Interviewer: The target is an AlpA family transcriptional regulator from Acinetobacter johnsonii: MSNKEVLHGEEDRLLKTSDVVEMVGMTRATIIKSVDIGSFPAPDWVSESGYKHWWKSTIYAHFNKNKALAS

The starting design is an 85-residue minibinder: QNLIIIILKIKIKIYKIKKQINKKIIKIIKKMLAKGPSGSEAAKLLRAIDLLEGQNDKNQDKIAVYEDDLRQAEAAASGLHHHHQ

The two are predicted to dock like this:
């Protein structure tokens, strides 16, 4: 477990799909399809206009869970 | 003849056009905002931009998914040809 994967809770923020693409290096299609099949976290909030959002902490928790399983 | 590939190409084109139309409308609304309306008129214009940008986020999702589906369908069609190799 490294500090790079520890959530900075005081600086949590909502991420759009494009932000998640840049953060994790997955394609937009992969994110959307992975959400549909349950292998990536569902959006934490969808705006009235239809923007999907994830808390940054949700994304970190997802990858920290997978890393803990691998270790 | 792979009808699925043709349909996917058409869907991709339709959503790209929808995105482009919304971008043009947003540009017009931004020009209206630059003229300095105040009160509820500015709020209505900002809300319209937000709606159109949200619609375009959905349109971009459709494009991305259909493009990925197209890549898979084209690979499967190529795989059928390569089965004879």
């Amino acid at each position: 477990m490294s500090n790079k994967e520890v959530l900075h809770g005081e600086e949590d923020r909502l991420l759009k799909t494009s932000d998640v693409v840049e953060m994790v290096g997955m394609t937009r299609a992969t994110i959307i399809k992975s959400v549909d099949i349950g292998s990536f976290p569902a959006p934490d909030w969808v705006s009235e206009s239809g923007y999907k959002h994830w808390w940054k902490s949700t994304i970190y928790a997802h990858f920290n869970k997978n890393k803990a399983l691998a270790s | 003849q792979n009808l699925i590939i043709i349909i996917l190409k058409i869907k991709i084109k339709i959503y790209k056009i929808k995105k482009q139309i919304n971008k043009k409308i947003i540009k017009i609304i931004k020009k209206m905002l630059a003229k300095g309306p105040s009160g509820s008129e500015a709020a209505k214009l900002l809300r319209a931009i937000d709606l159109l940008e949200g619609q375009n986020d959905k349109n971009q999702d459709k494009i991305a998914v259909y493009e990925d589906d197209l890549r898979q369908a084209e690979a499967a069609a190529s795989g059928l040809h390569h089965h004879h190799q």

Where do they meet?

Designer: The binder's second helix lies across a helical patch of the target, carrying Arg28, Ala29, Ile32 and Lys33, and a loop and strand running from Glu48 to Lys52. The binder's Asp57 and Asp61 form salt bridges with the target's Arg28, Asp61 also reaches its Lys52, and the binder's Asp68 and Asp69 pair with its Lys33. All the structures and binding changes discussed here are computed predictions, not measurements.

Interviewer: Does Q60L improve the binder's affinity?

Designer: Yes, predicted affinity improves, and this becomes the working design. Glutamine and leucine both rest against the target's Arg28. Leucine is probably a better partner for the hydrocarbon stretch of that arginine's side chain.

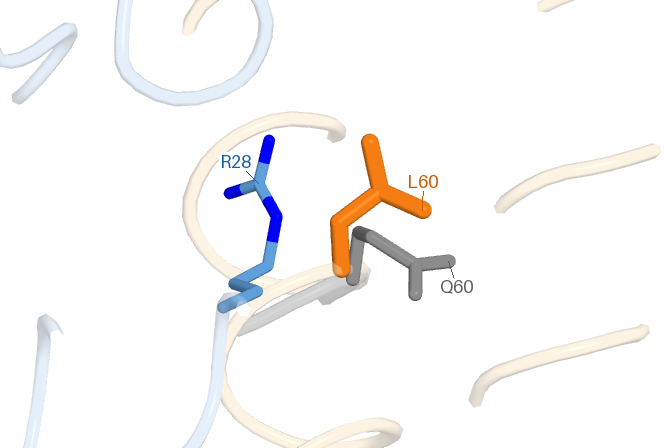
Q60L beside the target's Arg28, with the old side chain gray, the new one orange and the target blue. These views use one predicted model apiece and draw its polar contacts as dashes; the text goes by what most predictions agree on, which may be fewer bonds.

Interviewer: Does G54I bind more tightly or more loosely than the working design?

Designer: Far more loosely, by prediction. The binder's Gly54 just grazes the target's Ser49 and Tyr51, and with isoleucine no reliable binding arrangement emerges. Having no side chain may be what lets the helix approach closely here.

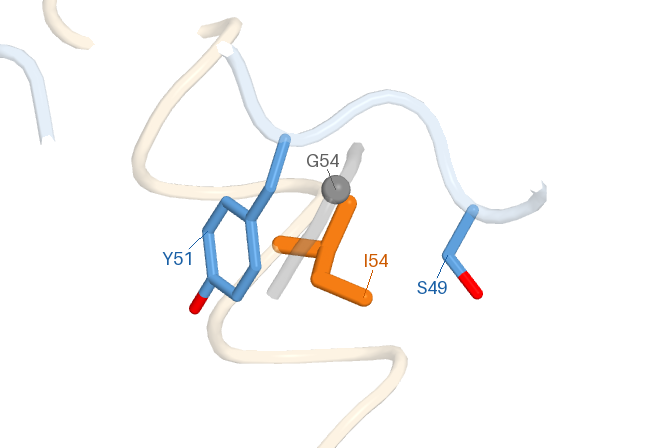
G54I with the target's Ser49 and Tyr51.

Interviewer: Is K58Y an improvement or a regression?

Designer: A predicted improvement, and it is kept. The binder's Lys58 only brushes the target's Ser49 and Gly50, and tyrosine finds no lasting contact. Elsewhere, the binder's Glu53 gains a backbone hydrogen bond to the target's Tyr51, while its Asp57 loses a salt bridge to the target's Lys52. These contacts don't clearly explain the gain.

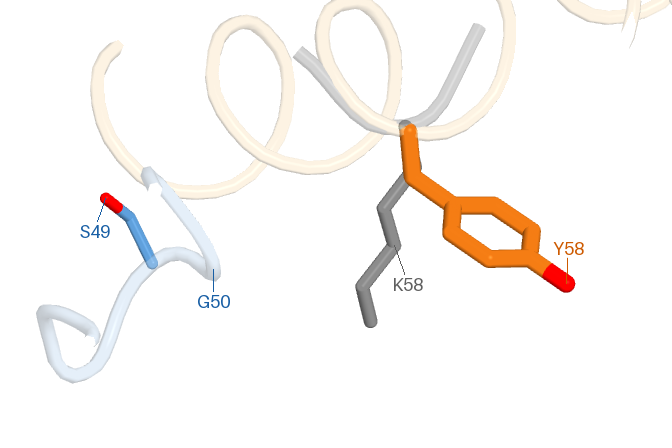
K58Y with the target's Ser49 and Gly50.

Interviewer: Does E53N+Y58N+D68E make the binder stick better?

Designer: Yes, modelled binding improves, and all three changes join the working design. Unlike tyrosine, Asn58 hydrogen bonds to the target's Gly50 backbone and to its Lys52, as suits an amide that can both donate and accept. Asn53 stays against the target's Tyr51 without the backbone bond, and Glu68 gives up aspartate's salt bridge to the target's Lys33. The binder's Asp61 also settles against the target's Arg28. Asn58 is a plausible contributor, but the credit can't be divided.

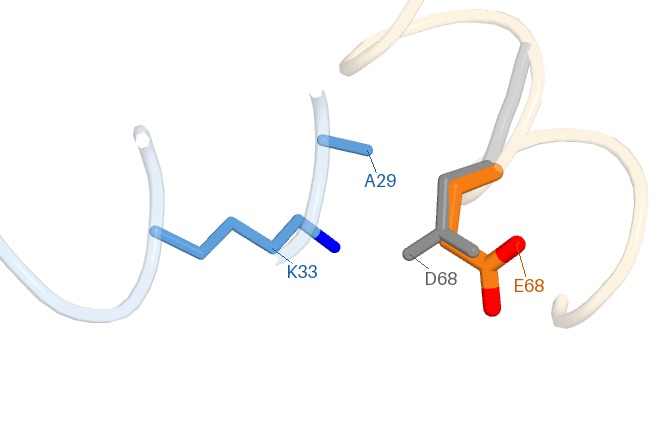
D68E with the target's Ala29 and Lys33.

Interviewer: Does G54M improve affinity?

Designer: No, predicted affinity drops sharply. Methionine presses on the target's Tyr51, which glycine hardly reaches, but the binder shifts. Its Asp57 picks up the target's Lys16, Thr17 and Ser18, while its Arg47, Asp50 and Asn53 lose the target's Glu48, Ser49 and Tyr51, respectively. The added bulk appears to push the helix out of place.

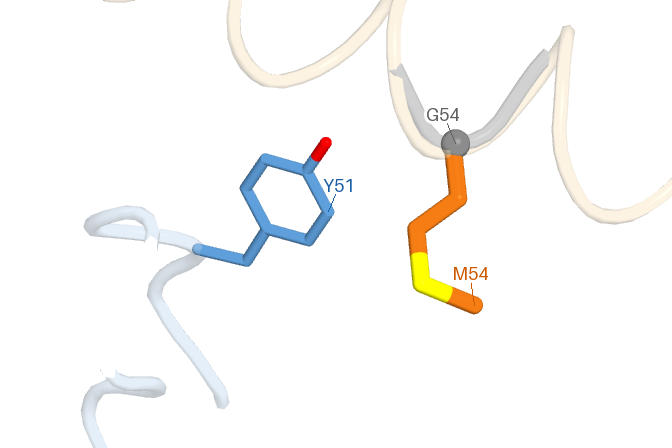
G54M with the target's Tyr51, the old binder laid onto the new pose.

Interviewer: Is binding tighter or looser with D50I?

Designer: It is expected to be much looser. The binder's Asp50 hydrogen bonds to Ser49 in the target's loop, which isoleucine's side chain cannot do. The binder's Asn53 also comes away from the target's Tyr51, so that bond may help hold this stretch of helix down.

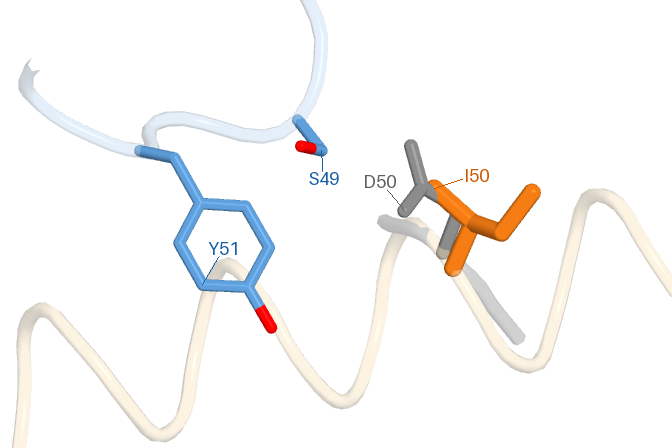
D50I with the target's Ser49 and Tyr51.

Interviewer: Is N53E+N58K+L60Q a step forward or back?

Designer: A large step back in predicted binding. This candidate restores three starting residues. Glu53 and Gln60 still meet the target's Tyr51 and Arg28, but Lys58 merely leans on the target's Gly50, without asparagine's hydrogen bonds. The binder's Asp57 regains the target's Lys52, while its Arg47 loses the target's Glu48. The result supports Asn53, Asn58 and Leu60 as a group.

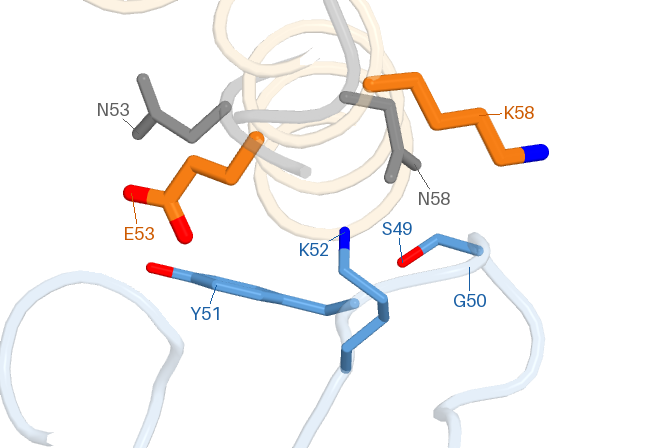
N53E+N58K with the target's Ser49, Gly50, Tyr51 and Lys52.

Interviewer: Does R47Q+G54F+V65Y help the binder stick?

Designer: No, computed binding is far worse, with no trustworthy pose to inspect. Glutamine removes the charge that pairs with the target's Glu48, and aromatic rings replace both the glycine and a valine seated on the target's helix. Crowding at position 54 would fit the earlier candidates, though any of the three could contribute.

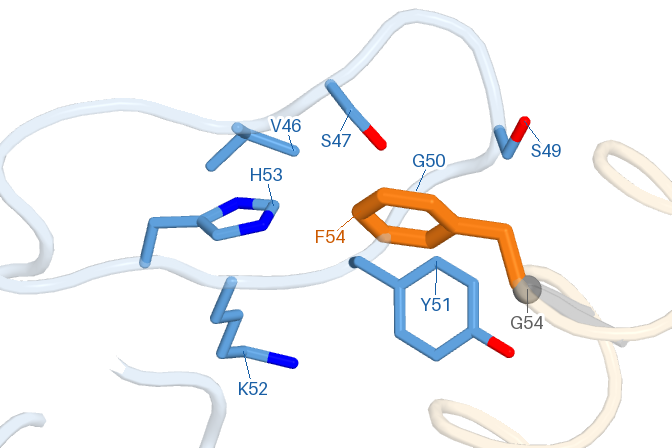
G54F laid onto the earlier design's pose, with target residues including Ser49, Gly50 and Tyr51.

Interviewer: Does V65I raise affinity?

Designer: No, predicted affinity falls steeply. Valine nestles against the target's Ala29, Ile32 and Lys33, whereas isoleucine keeps only Ile32. The binder also loses its hydrogen bonds to the target's Ser49 and Gly50. One extra carbon seems enough to disturb how the whole helix sits.

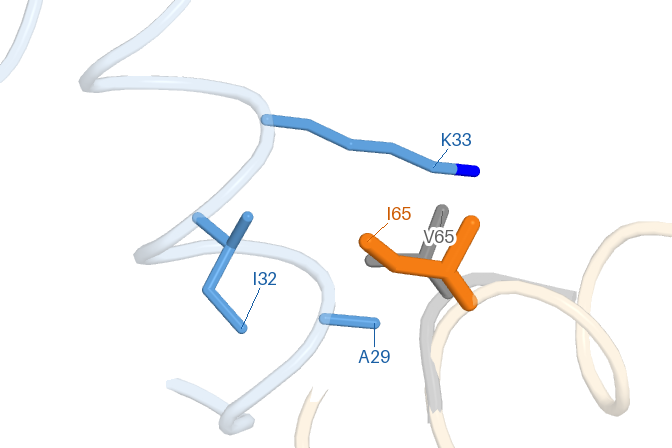
V65I with the target's Ala29, Ile32 and Lys33.

Interviewer: Does D50N+N58L+L60Y hold the target more tightly or more loosely?

Designer: Much more loosely, as modelled. Asn50 fails to keep aspartate's hydrogen bond to the target's Ser49, and Leu58 has no polar group to offer the target's Gly50 and Lys52. Tyr60, like leucine, lies against the target's Arg28. The missing hydrogen bonds are the likeliest cause, but no change is isolated.

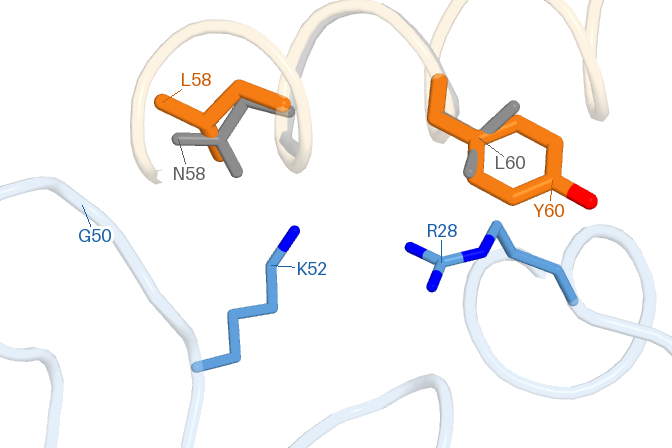
N58L+L60Y with the target's Arg28, Gly50 and Lys52.

Interviewer: Is R47H+G54L+V65F an improvement or a regression?

Designer: A large predicted regression, and the binder can't be placed with confidence. Histidine, mostly neutral, is probably a poor substitute for arginine opposite the target's Glu48. The other two changes add bulk where larger residues already fare badly on their own.

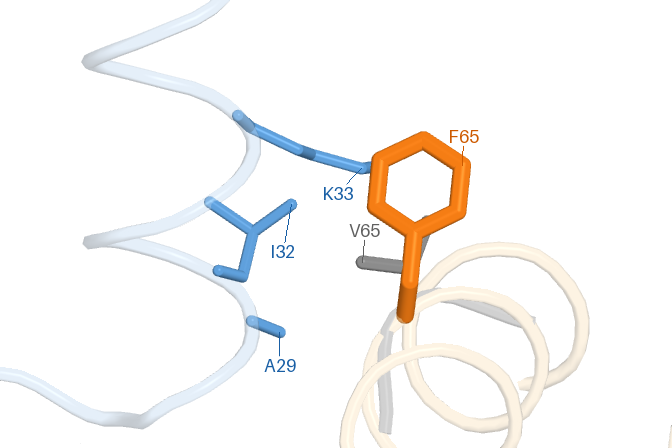
V65F laid onto the earlier design's pose, with the target's Ala29, Ile32 and Lys33.

Interviewer: Does the binder stick better with D57S?

Designer: No, it is predicted to bind far worse. Serine keeps aspartate's contact with the target's Tyr51 but cannot form its salt bridge to the target's Arg28. The binder's Asp61 also stops nestling against that arginine. This suggests the negative charge at position 57 matters.

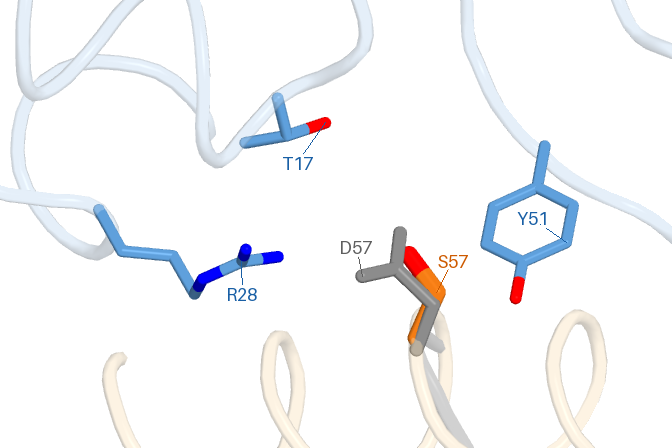
D57S with the target's Thr17, Arg28 and Tyr51.

Interviewer: Does affinity improve with N58H+D61L+A64D?

Designer: No, computed affinity drops heavily, and no dependable complex emerges. Leucine cannot replace Asp61's salt bridges to the target's Arg28 and Lys52, and histidine may not reproduce Asn58's hydrogen bonds. Aspartate adds size and charge where the binder's Ala64 fits against the target's Arg28 and Ala29. Which matters most is unresolved.

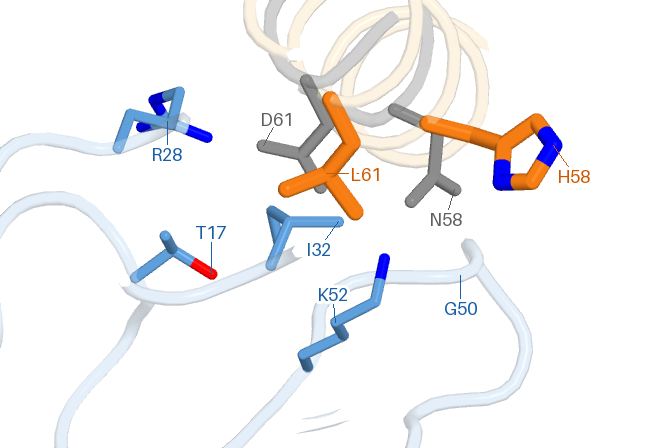
N58H+D61L laid onto the earlier design's pose, with target residues including Arg28, Ile32, Gly50 and Lys52.

Interviewer: Is L51K+N58Q+L60Q tighter or looser than the working design?

Designer: Looser, by prediction. The binder's Leu51 lies against the target's Glu48 and Ser49, whereas lysine only skims Ser49, and the salt bridge from the binder's Arg47 disappears. Gln58 keeps the bond to the target's Gly50 backbone but not to its Lys52, and Gln60 still meets its Arg28. Retaining an amide at position 58 may limit the damage.

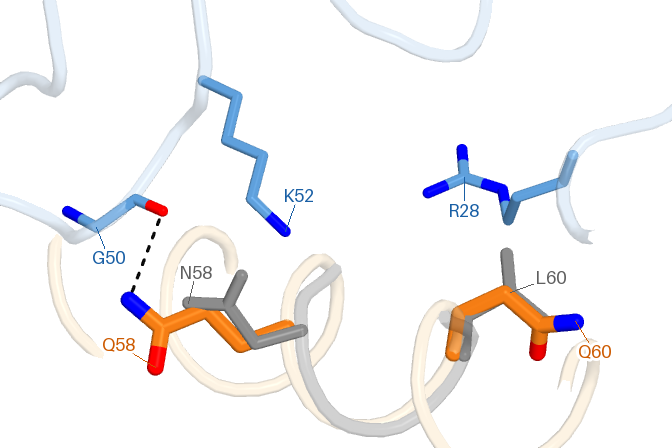
N58Q+L60Q with the target's Arg28, Gly50 and Lys52.

Interviewer: Is D57E a gain or a loss for binding?

Designer: A large predicted loss. Glutamate preserves both the salt bridge to the target's Arg28 and the contact with its Tyr51. However, the binder's Asn58 loses both hydrogen bonds, and its Asp61 no longer rests against that arginine. Taken with D57S, this suggests the position needs aspartate's short reach as well as its charge.

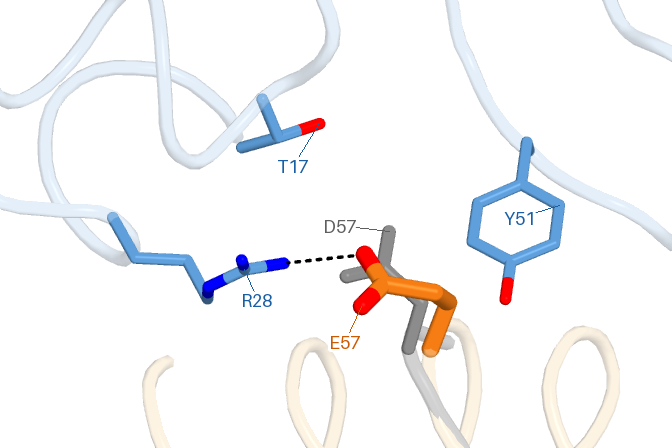
D57E with the target's Thr17, Arg28 and Tyr51.

Interviewer: Does D50S+N53A+D61L give a better grip?

Designer: No, modelled binding is far worse, and the pose is too uncertain to read. The changes replace the binder's partner for the target's Ser49, trim a residue lying on its Tyr51, and remove the acid between its Arg28 and Lys52. D61L again accompanies a large loss, but again alongside other changes.

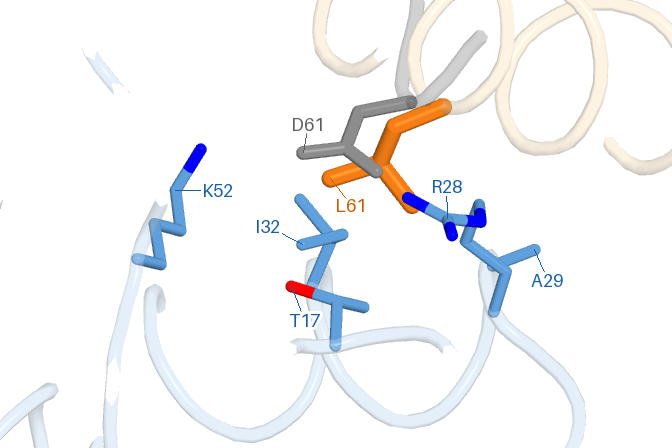
D61L laid onto the earlier design's pose, with target residues including Arg28, Ile32 and Lys52.

Interviewer: Does Q72E improve affinity?

Designer: No, predicted affinity is about steady, so the change is not kept. Glutamine scarcely reaches the target's Lys33, while glutamate forms a salt bridge with it, as the binder's Glu68 now does too. That lysine already pairs with the binder's Asp69, so further acids may add little.

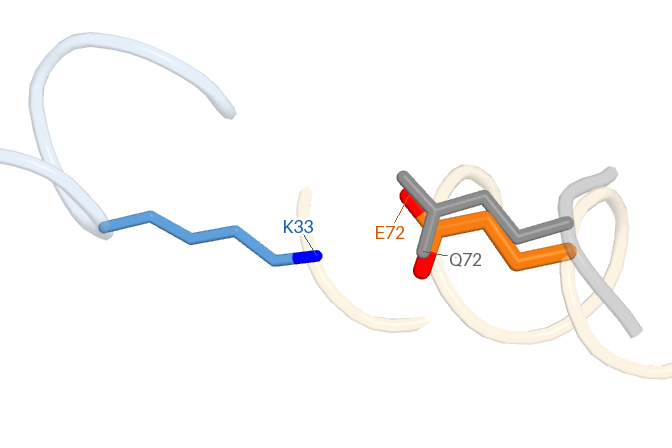
Q72E with the target's Lys33.

Interviewer: Does G54A+D57K+D61E bind more tightly or more loosely?

Designer: Far more loosely in the prediction, with no convincing placement on the target. Lysine puts a positive charge where aspartate pairs with the target's Arg28, which probably repels it. Alanine adds bulk at the glycine, and glutamate lengthens the acid bridging the target's Arg28 and Lys52. Their effects can't be separated.

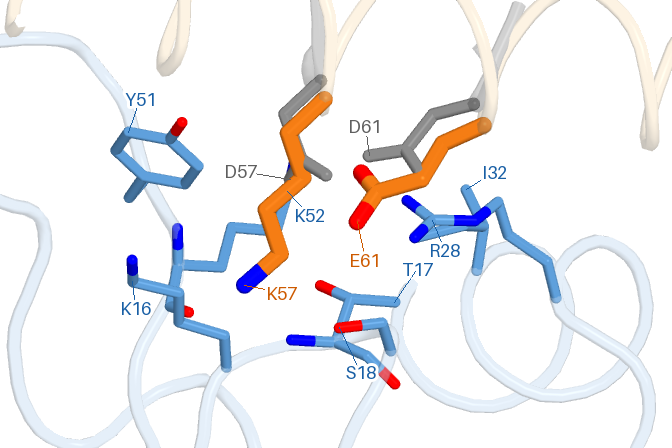
D57K+D61E laid onto the earlier design's pose, with target residues including Arg28, Tyr51 and Lys52.

Interviewer: Which design comes out best overall?

Designer: The one carrying E53N+K58N+Q60L+D68E relative to the start. It is predicted to bind far better than the starting design, with a confidently modelled interface. Its sequence is: QNLIIIILKIKIKIYKIKKQINKKIIKIIKKMLAKGPSGSEAAKLLRAIDLLNGQNDNNLDKIAVYEEDLRQAEAAASGLHHHHQ

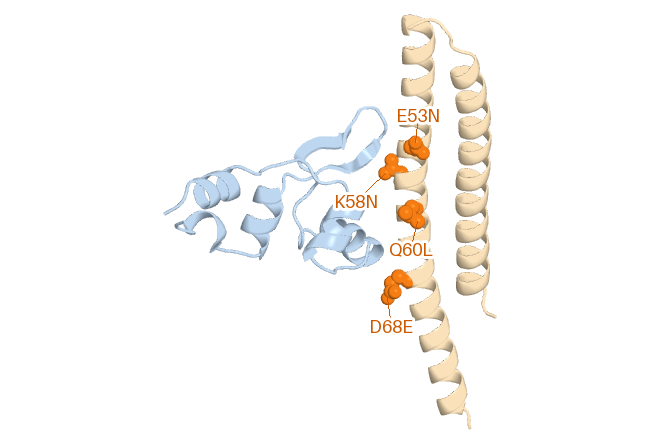
The final complex, with the target pale blue, the binder pale orange and the side chains that differ from the start as orange spheres.

Interviewer: What does this target want from a binder?

Designer: The predictions favor a closely seated helix with short acids facing the target's Arg28 and Lys52. On the binder, that means Asp57, where both charge and length seem to count, and Asp61, though its evidence comes only from combined changes. They favor leucine over glutamine at position 60, against the same arginine.

Along the target's loop and strand, they favor hydrogen bonding from the binder's Asp50 and, less directly shown, Asn58, with its Arg47, Leu51 and Asn53 making supporting contacts. Against the target's helix, the favored design has small nonpolar Ala64 and Val65, plus Asp69 for the target's Lys33, where another acid brings no predicted gain.

The things to avoid on the binder are bulk at Gly54, enlarging Val65, a hydrophobic residue at position 50, and neutralizing or lengthening Asp57. Even conservative swaps can be costly in these predictions, apparently because they disturb hydrogen bonds elsewhere along the helix.